# Side-chain changes in a minibinder against a single-stranded DNA-binding protein

The surface covered by the binder was mostly β-strand, with a hydrophobic patch bordered by charged side chains and a tryptophan. It belonged to a single-stranded DNA-binding protein from Planctomycetota, and the 63-residue minibinder met it with helices 2 and 3 and a loop. All structures and outcomes here were computed by a predictive model, and binding was never measured.

Target: MASYNRVILLGNLVRDIELKYTTSRLAVCQNAIAVNERRKNAAGEWVDETSFVDVTFFGRTAEVVAEYLGKGSPIFVEGKLKQDTWEKDGQKRSKLYVIVDRMQLIGSRNESKGSGAPRPQSNGNRFADQEQHVSPDMHVSEVGDGGFIDEDMPF

Starting binder: SMSFEEKLEYMLDALDNPERLPRLTPFDIAMLRRFFRGVDKDDPEKVDFARRHIDHLIRYYVQ

Predicted complex (target, then binder):
């Protein structure tokens, strides 16, 4: 039986951009997208709701995000839900997030991020620190720990 | 059924009439308008992205 897993999000990046590299030199960017919606509550009133959806960019999309976008930048993405599970201190932990495989930039929200900067030299950062650890189920030990939520997750 | 170009025109018209989009915030409307106005250029990736999603955007958001 085939399954189908697609997530489409339109919103704004919520954290500062941090680009990391795996030991195999794959670029990784972990962030979240604030997704807004207005909906009518039980009392018939329109209310604003915001969801924060964890997202991960890999490879070229991670590099594009780091070069052109920043906190607050609008973005339109398509990807799939991924659940990672691991154990820390004897306790089972899990994280649900979207792996982005397609994206579209919506203008230049954060012009101060990289306008005119000498970005070519930043390619010397392929020496990724081991903090990049968003992984499929097999990379538990290969990717070092770090990132934003290093307390609760191995990535 | 509607062609993609007809759907694009329909979506852009709705984006110019916010009362038809009660579930979108003003920022969402502006983002979508900017995105769809950039379609139908020499950017096949943007065209493909729009083609993949326009039907459900219309169905879900346009009154």
């Amino acid at each position: 039986m085939a399954s189908y897993n697609r997530v489409i999000l339109l919103g704004n990046l919520v954290r500062d951009i941090e680009l990391k590299y795996t030991t195999s030199r794959l670029a990784v960017c972990q962030n979240a997208i604030a997704v807004n919606e207005r909906r009518k509550n039980a009392a018939g009133e329109w209310v604003d709701e915001t969801s924060f959806v964890d997202v991960t960019f890999f490879g070229r999309t991670a590099e594009v995000v780091a070069e052109y976008l920043g906190k607050g930048s609008p973005i339109f993405v398509e990807g799939k839900l991924k659940q990672d599970t691991w154990e820390k201190d004897g306790q089972k932990r899990s994280k649900l997030y979207v792996i982005v495989d397609r994206m579209q930039l919506i203008g230049s929200r954060n012009e101060s991020k990289g306008s005119g900067a000498p970005r070519p030299q930043s390619n010397g950062n392929r020496f990724a620190d081991q903090e990049q650890h968003v992984s499929p189920d097999m990379h538990v030990s290969e990717v070092g720990d770090g990132g934003f939520i290093d307390e609760d997750m191995p990535f | 059924s509607m062609s993609f170009e007809e759907k694009l025109e329909y979506m852009l018209d709705a984006l110019d009439n916010p009362e038809r989009l009660p579930r979108l915030t003003p920022f969402d409307i502006a983002m979508l308008r900017r995105f769809f106005r950039g379609v139908d250029k020499d950017d096949p990736e943007k065209v493909d992205f729009a083609r993949r999603h326009i039907d459900h955007l219309i169905r879900y958001y346009v009154q």

Each round altered the running best, initially the starting binder, and was compared with it. All changes refer to binder residues.

## Round 1: R34N

R34, in helix 2, lay against target loop residues I106 and G107. With asparagine there, predicted affinity decreased, and the change was dropped. N34 only grazed those residues, probably because it lacked arginine's reach.

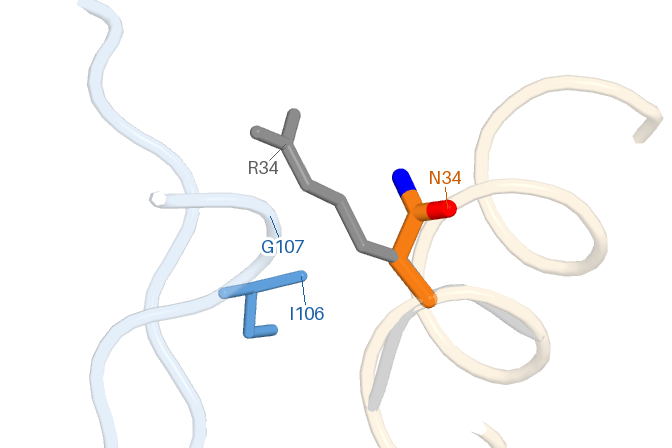
R34N beside target I106 and G107 (blue), with the old side chain gray, the new one orange and the old binder overlaid on the new pose. Here and below, any dashes link polar atoms that lie close in one sampled model; a bond that most other predictions lack is treated as absent in the text.

## Round 2: R23E+A30S

Loop residue R23 formed a salt bridge with target E37 and a backbone-to-backbone hydrogen bond with target R38; A30, in helix 2, had no consistent partner. Computed binding went up, and the pair entered the running best. E23 kept the backbone bond and rested against target W46, while S30 found no lasting contact. The new packing may have outweighed the loss of both the salt bridge and binder Y60's hydrogen bond to E37, although neither change was tested alone.

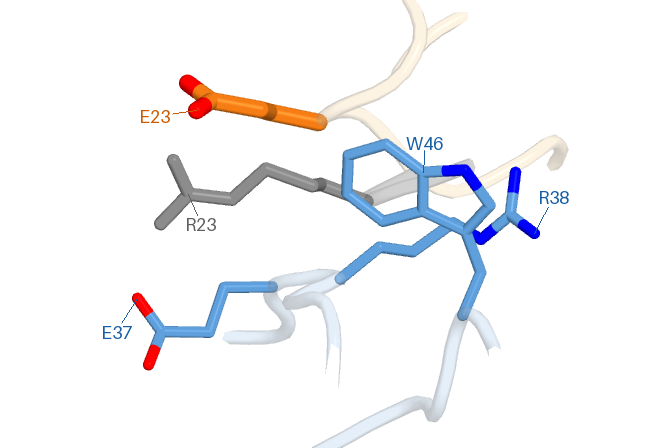
R23E with target E37, R38 and W46.

## Round 3: P22A

P22, in the loop, leaned on target W46. The alanine variant was much less likely to bind, by the model, and was discarded. It could not be placed reliably on the target. Proline's ring plausibly both covered the tryptophan and stiffened the loop.

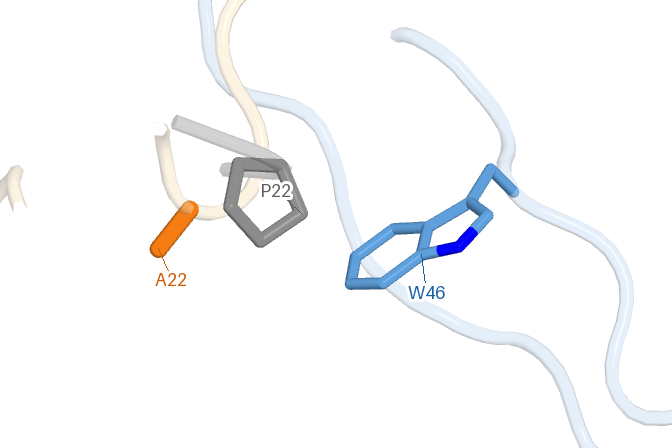
P22A near target W46, overlaid on the earlier design's pose.

## Round 4: H53F

H53, in helix 3, touched target I8 and E78 and hydrogen-bonded to the latter. Predicted affinity decreased sharply, so histidine stayed. No dependable binding geometry emerged, perhaps because phenylalanine offered a ring but no hydrogen-bond donor for the carboxylate.

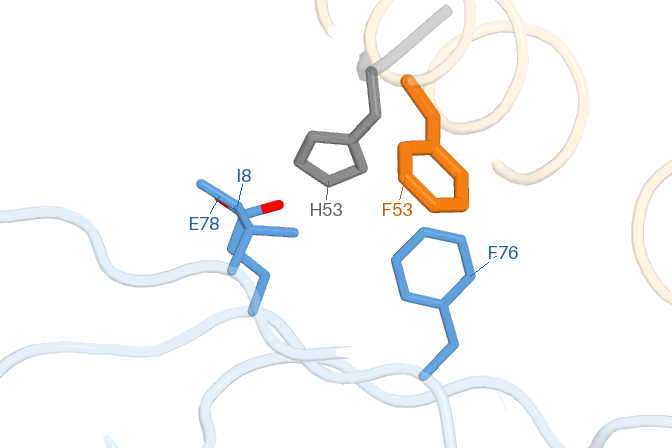
H53F with target I8, F76 and E78, overlaid on the earlier pose.

## Round 5: K46Q+D48L

On helix 3, K46 lay against target Q104, and binder D48 formed a salt bridge with target R102. The pair was predicted to be very harmful and was rejected. The binder's placement became uncertain, which could reflect the loss of either interaction or both.

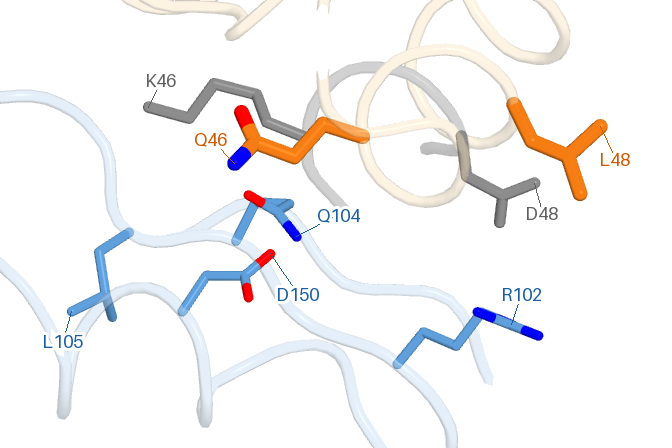
K46Q+D48L with target R102, Q104, L105 and D150, overlaid on the earlier pose.

## Round 6: E23S+E45M

E23 contacted target W46 and the backbone of R38, whereas E45, in helix 3, only brushed target R102 and Q104. Computed binding went down steeply, and neither change was kept. S23 preserved the backbone bond but lost W46, and M45 hardly reached Q104. The missing tryptophan contact was a likely cause, though methionine may have contributed.

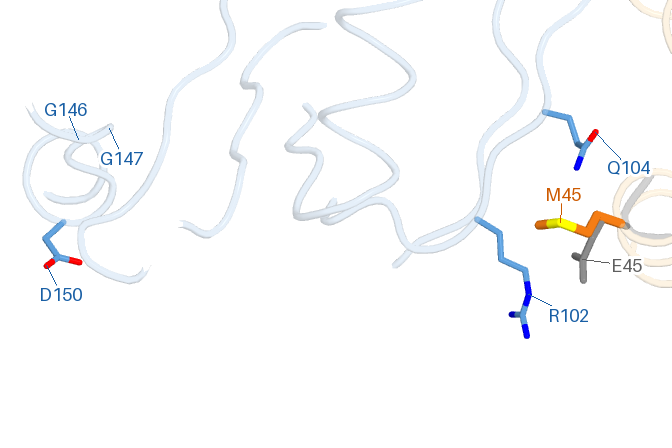
E45M with target R102, Q104, G146, G147 and D150.

## Round 7: D28N

D28, in helix 2, made only glancing contact with target L10 and N36. Predicted affinity increased, making this variant the running best. N28 hydrogen-bonded to the backbone of N36, although binder T25 lost its packing against target R38. An amide can donate a hydrogen bond where a carboxylate cannot, which may explain the gain.

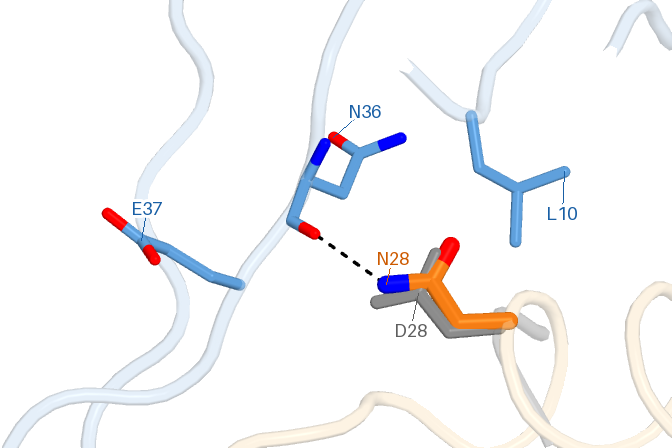
D28N with target L10, N36 and E37.

## Round 8: R52V

R52, in helix 3, formed a salt bridge with target E78 and lay along target R102, despite the nearby positive charges of that residue and target R6. The valine variant was less likely to bind, by the model, and was set aside. V52 scarcely reached E78 or R102. A new salt bridge between binder E45 and R102 apparently did not make up for the lost interactions.

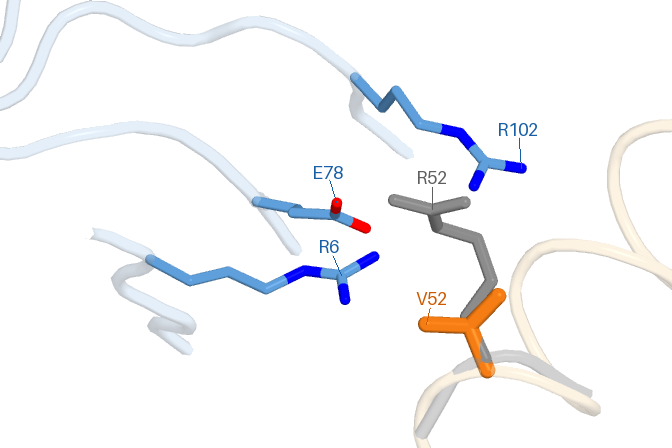
R52V with target R6, E78 and R102.

## Round 9: E45Q

E45 now only skimmed target Q104. Glutamine was predicted to be harmless but no real help, so the running best stood. Q45 made the same faint contact, suggesting that the negative charge mattered little here.

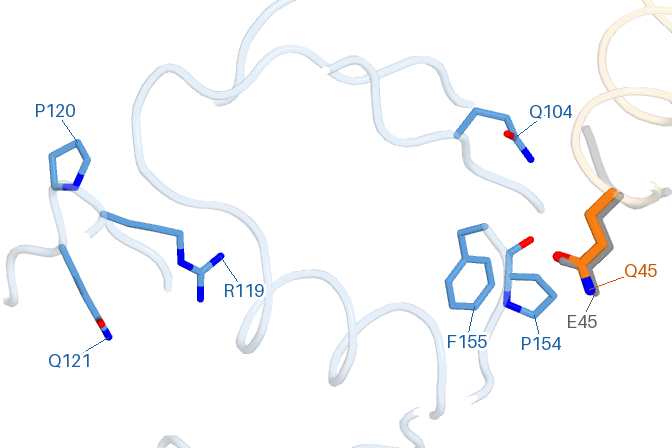
E45Q with target Q104, R119, P120, Q121, P154 and F155.

## Round 10: F35N+F49L

F35, in helix 2, rested on target F76 and Q104, while F49, in helix 3, covered target F76, V77, E78, R102, M103 and Q104. Computed binding went down greatly, and both phenylalanines stayed. The model gave no trustworthy arrangement of the complex. Removing both rings probably stripped away central hydrophobic packing, but their separate shares were unknown.

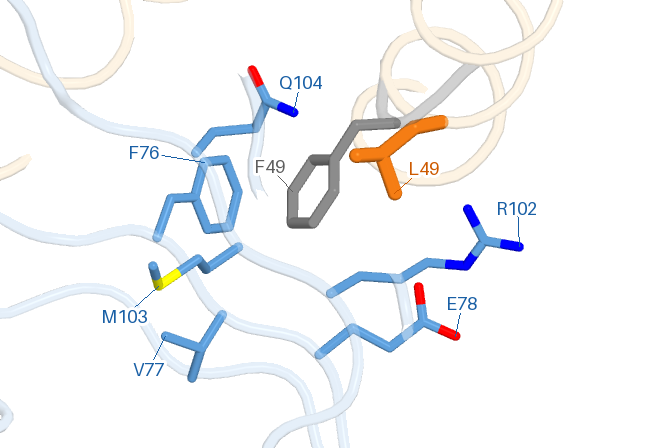
F49L with target F76, V77, E78, R102, M103 and Q104, overlaid on the earlier pose.

## Round 11: R52L

R52, which paired with target E78 and flanked target R102, was next replaced by leucine. Predicted affinity decreased markedly, and arginine was retained. L52 made only marginal contact with either residue, while binder F35 gained packing against target I106. As with valine, losing the salt bridge was a likely cost; the contacts did not explain why leucine fared worse.

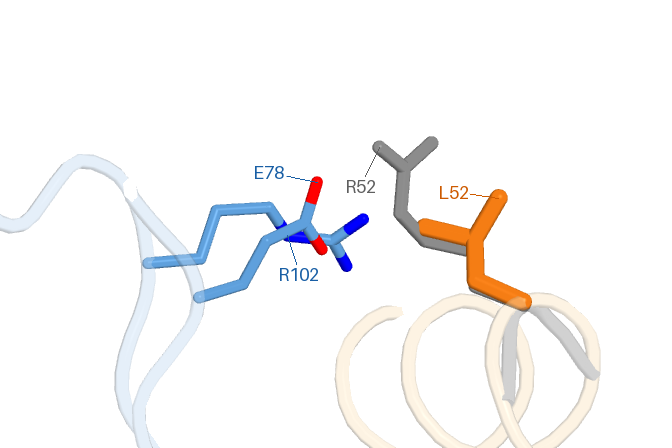
R52L with target E78 and R102.

## Round 12: F35M+K46Q

F35 sat against target F76 and Q104, and K46 also met Q104. By the model, this variant was far less likely to bind, and it was abandoned. M35 kept the same partners, but the binder shifted: its residues 45, 46 and 49 met target F127, F49 left target V77, and E45 approached the like-charged target D129. The changes seemed to unseat helix 3, with neither isolated as the cause.

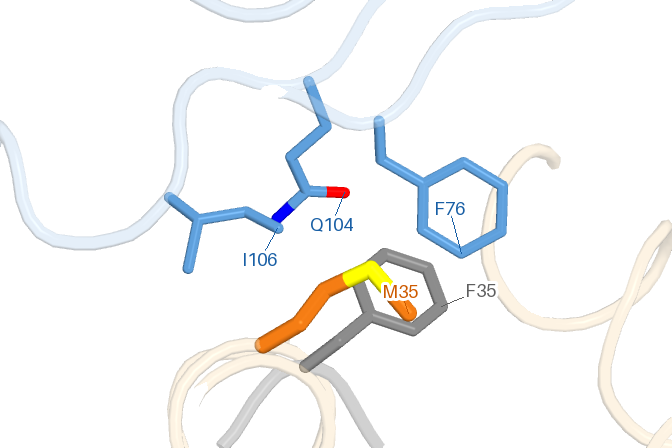
F35M with target F76, Q104 and I106.

## Round 13: F49W

F49 spanned target strand residues F76 to E78 and R102 to Q104. Tryptophan was predicted to be strongly harmful and was not adopted. W49 touched the same residues, but the binder moved. Packing was lost between binder K46, R52 and H53 and target Q104, R102 and E78, respectively, although binder T25 regained target R38. The larger ring probably displaced its neighbours on helix 3.

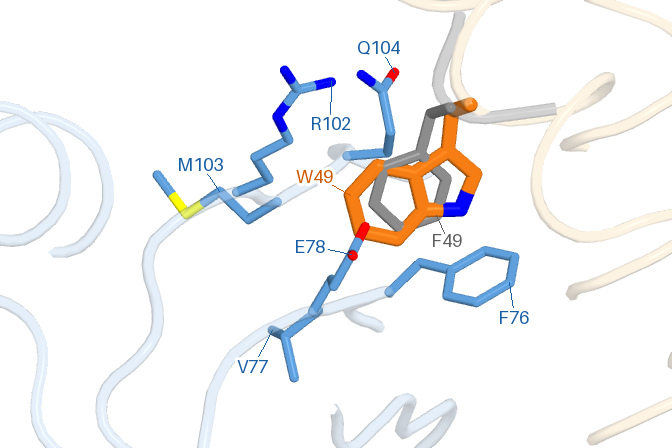
F49W with target F76, V77, E78, R102, M103 and Q104.

## Round 14: P22V

P22, resting against target W46, was exchanged for valine. Computed binding went down substantially, and proline remained. V22 had no stable contact, and binder E23 also lost W46. Together with the alanine result, this suggested that proline shaped the loop in a way these other nonpolar residues could not.

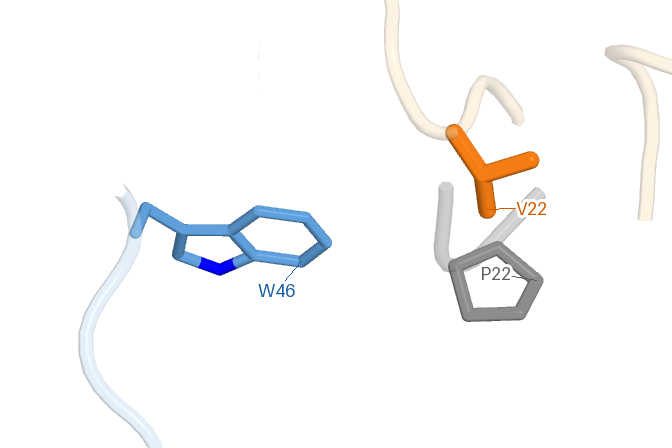
P22V with target W46.

## Round 15: K46Q

K46, which lay along target Q104, was now changed alone. Predicted affinity decreased, and lysine was kept. Q46 only grazed Q104, while target F76 lost contact with binder L32 and gained it with binder H53. Lysine's longer chain probably packed better. The loss was smaller than in rounds 5 and 12, suggesting that D48L and F35M had added costs, although round 5 started from an earlier running best.

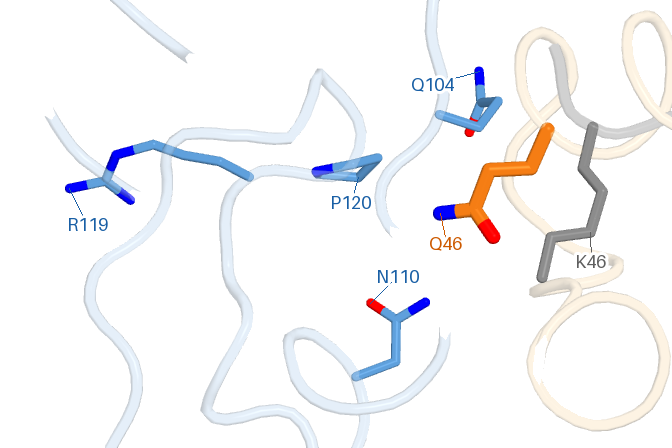
K46Q with target Q104, N110, R119 and P120.

## Round 16: F27N

F27, in helix 2, pressed against target N12. Asparagine was predicted to be helpful and joined the running best. N27 hydrogen-bonded to N12 and contacted target D137, so this polar site appeared to suit an amide better than a hydrophobic ring.

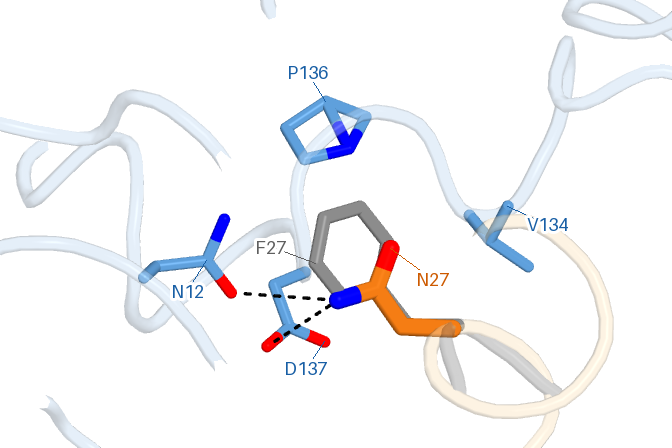
F27N with target N12, V134, P136 and D137, the old binder overlaid on the new pose.

## The design carrying R23E+F27N+D28N+A30S

The best design overall combined the changes from rounds 2, 7 and 16, and its predicted affinity was far above that of the starting binder. Its interface was modelled with confidence.

Final binder: SMSFEEKLEYMLDALDNPERLPELTPNNISMLRRFFRGVDKDDPEKVDFARRHIDHLIRYYVQ

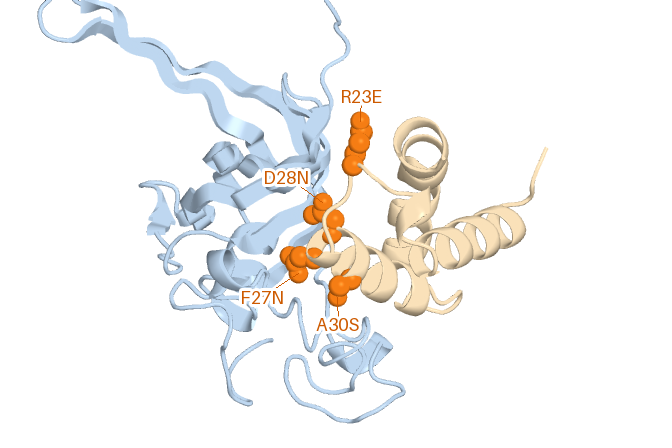
The whole final complex, with the target pale blue, the binder pale orange and side chains that differ from the start as orange spheres.

## What the predictions favored

The predictions favored a closely fitted hydrophobic centre, with binder F35 and F49 over target F76 and Q104. Binder M31 and L32 covered target L10 alongside them but were never varied. Around this centre, long side chains were preferred at binder R34 and K46, as were polar partners for target E78 at R52 and H53. Binder D48 paired with target R102, though it was not tested alone.

At the polar edge, the model favored asparagines at binder positions 27 and 28, hydrogen-bonded to target N12 and the N36 backbone. In the binder loop, it favored proline at 22 and probably glutamate at 23, both against target W46. Position 45 tolerated glutamine.

By these predictions, a designer should avoid enlarging F49, removing both central phenylalanines, replacing P22, shortening R34 or K46, or putting nonpolar residues at positions 52 and 53 opposite target E78.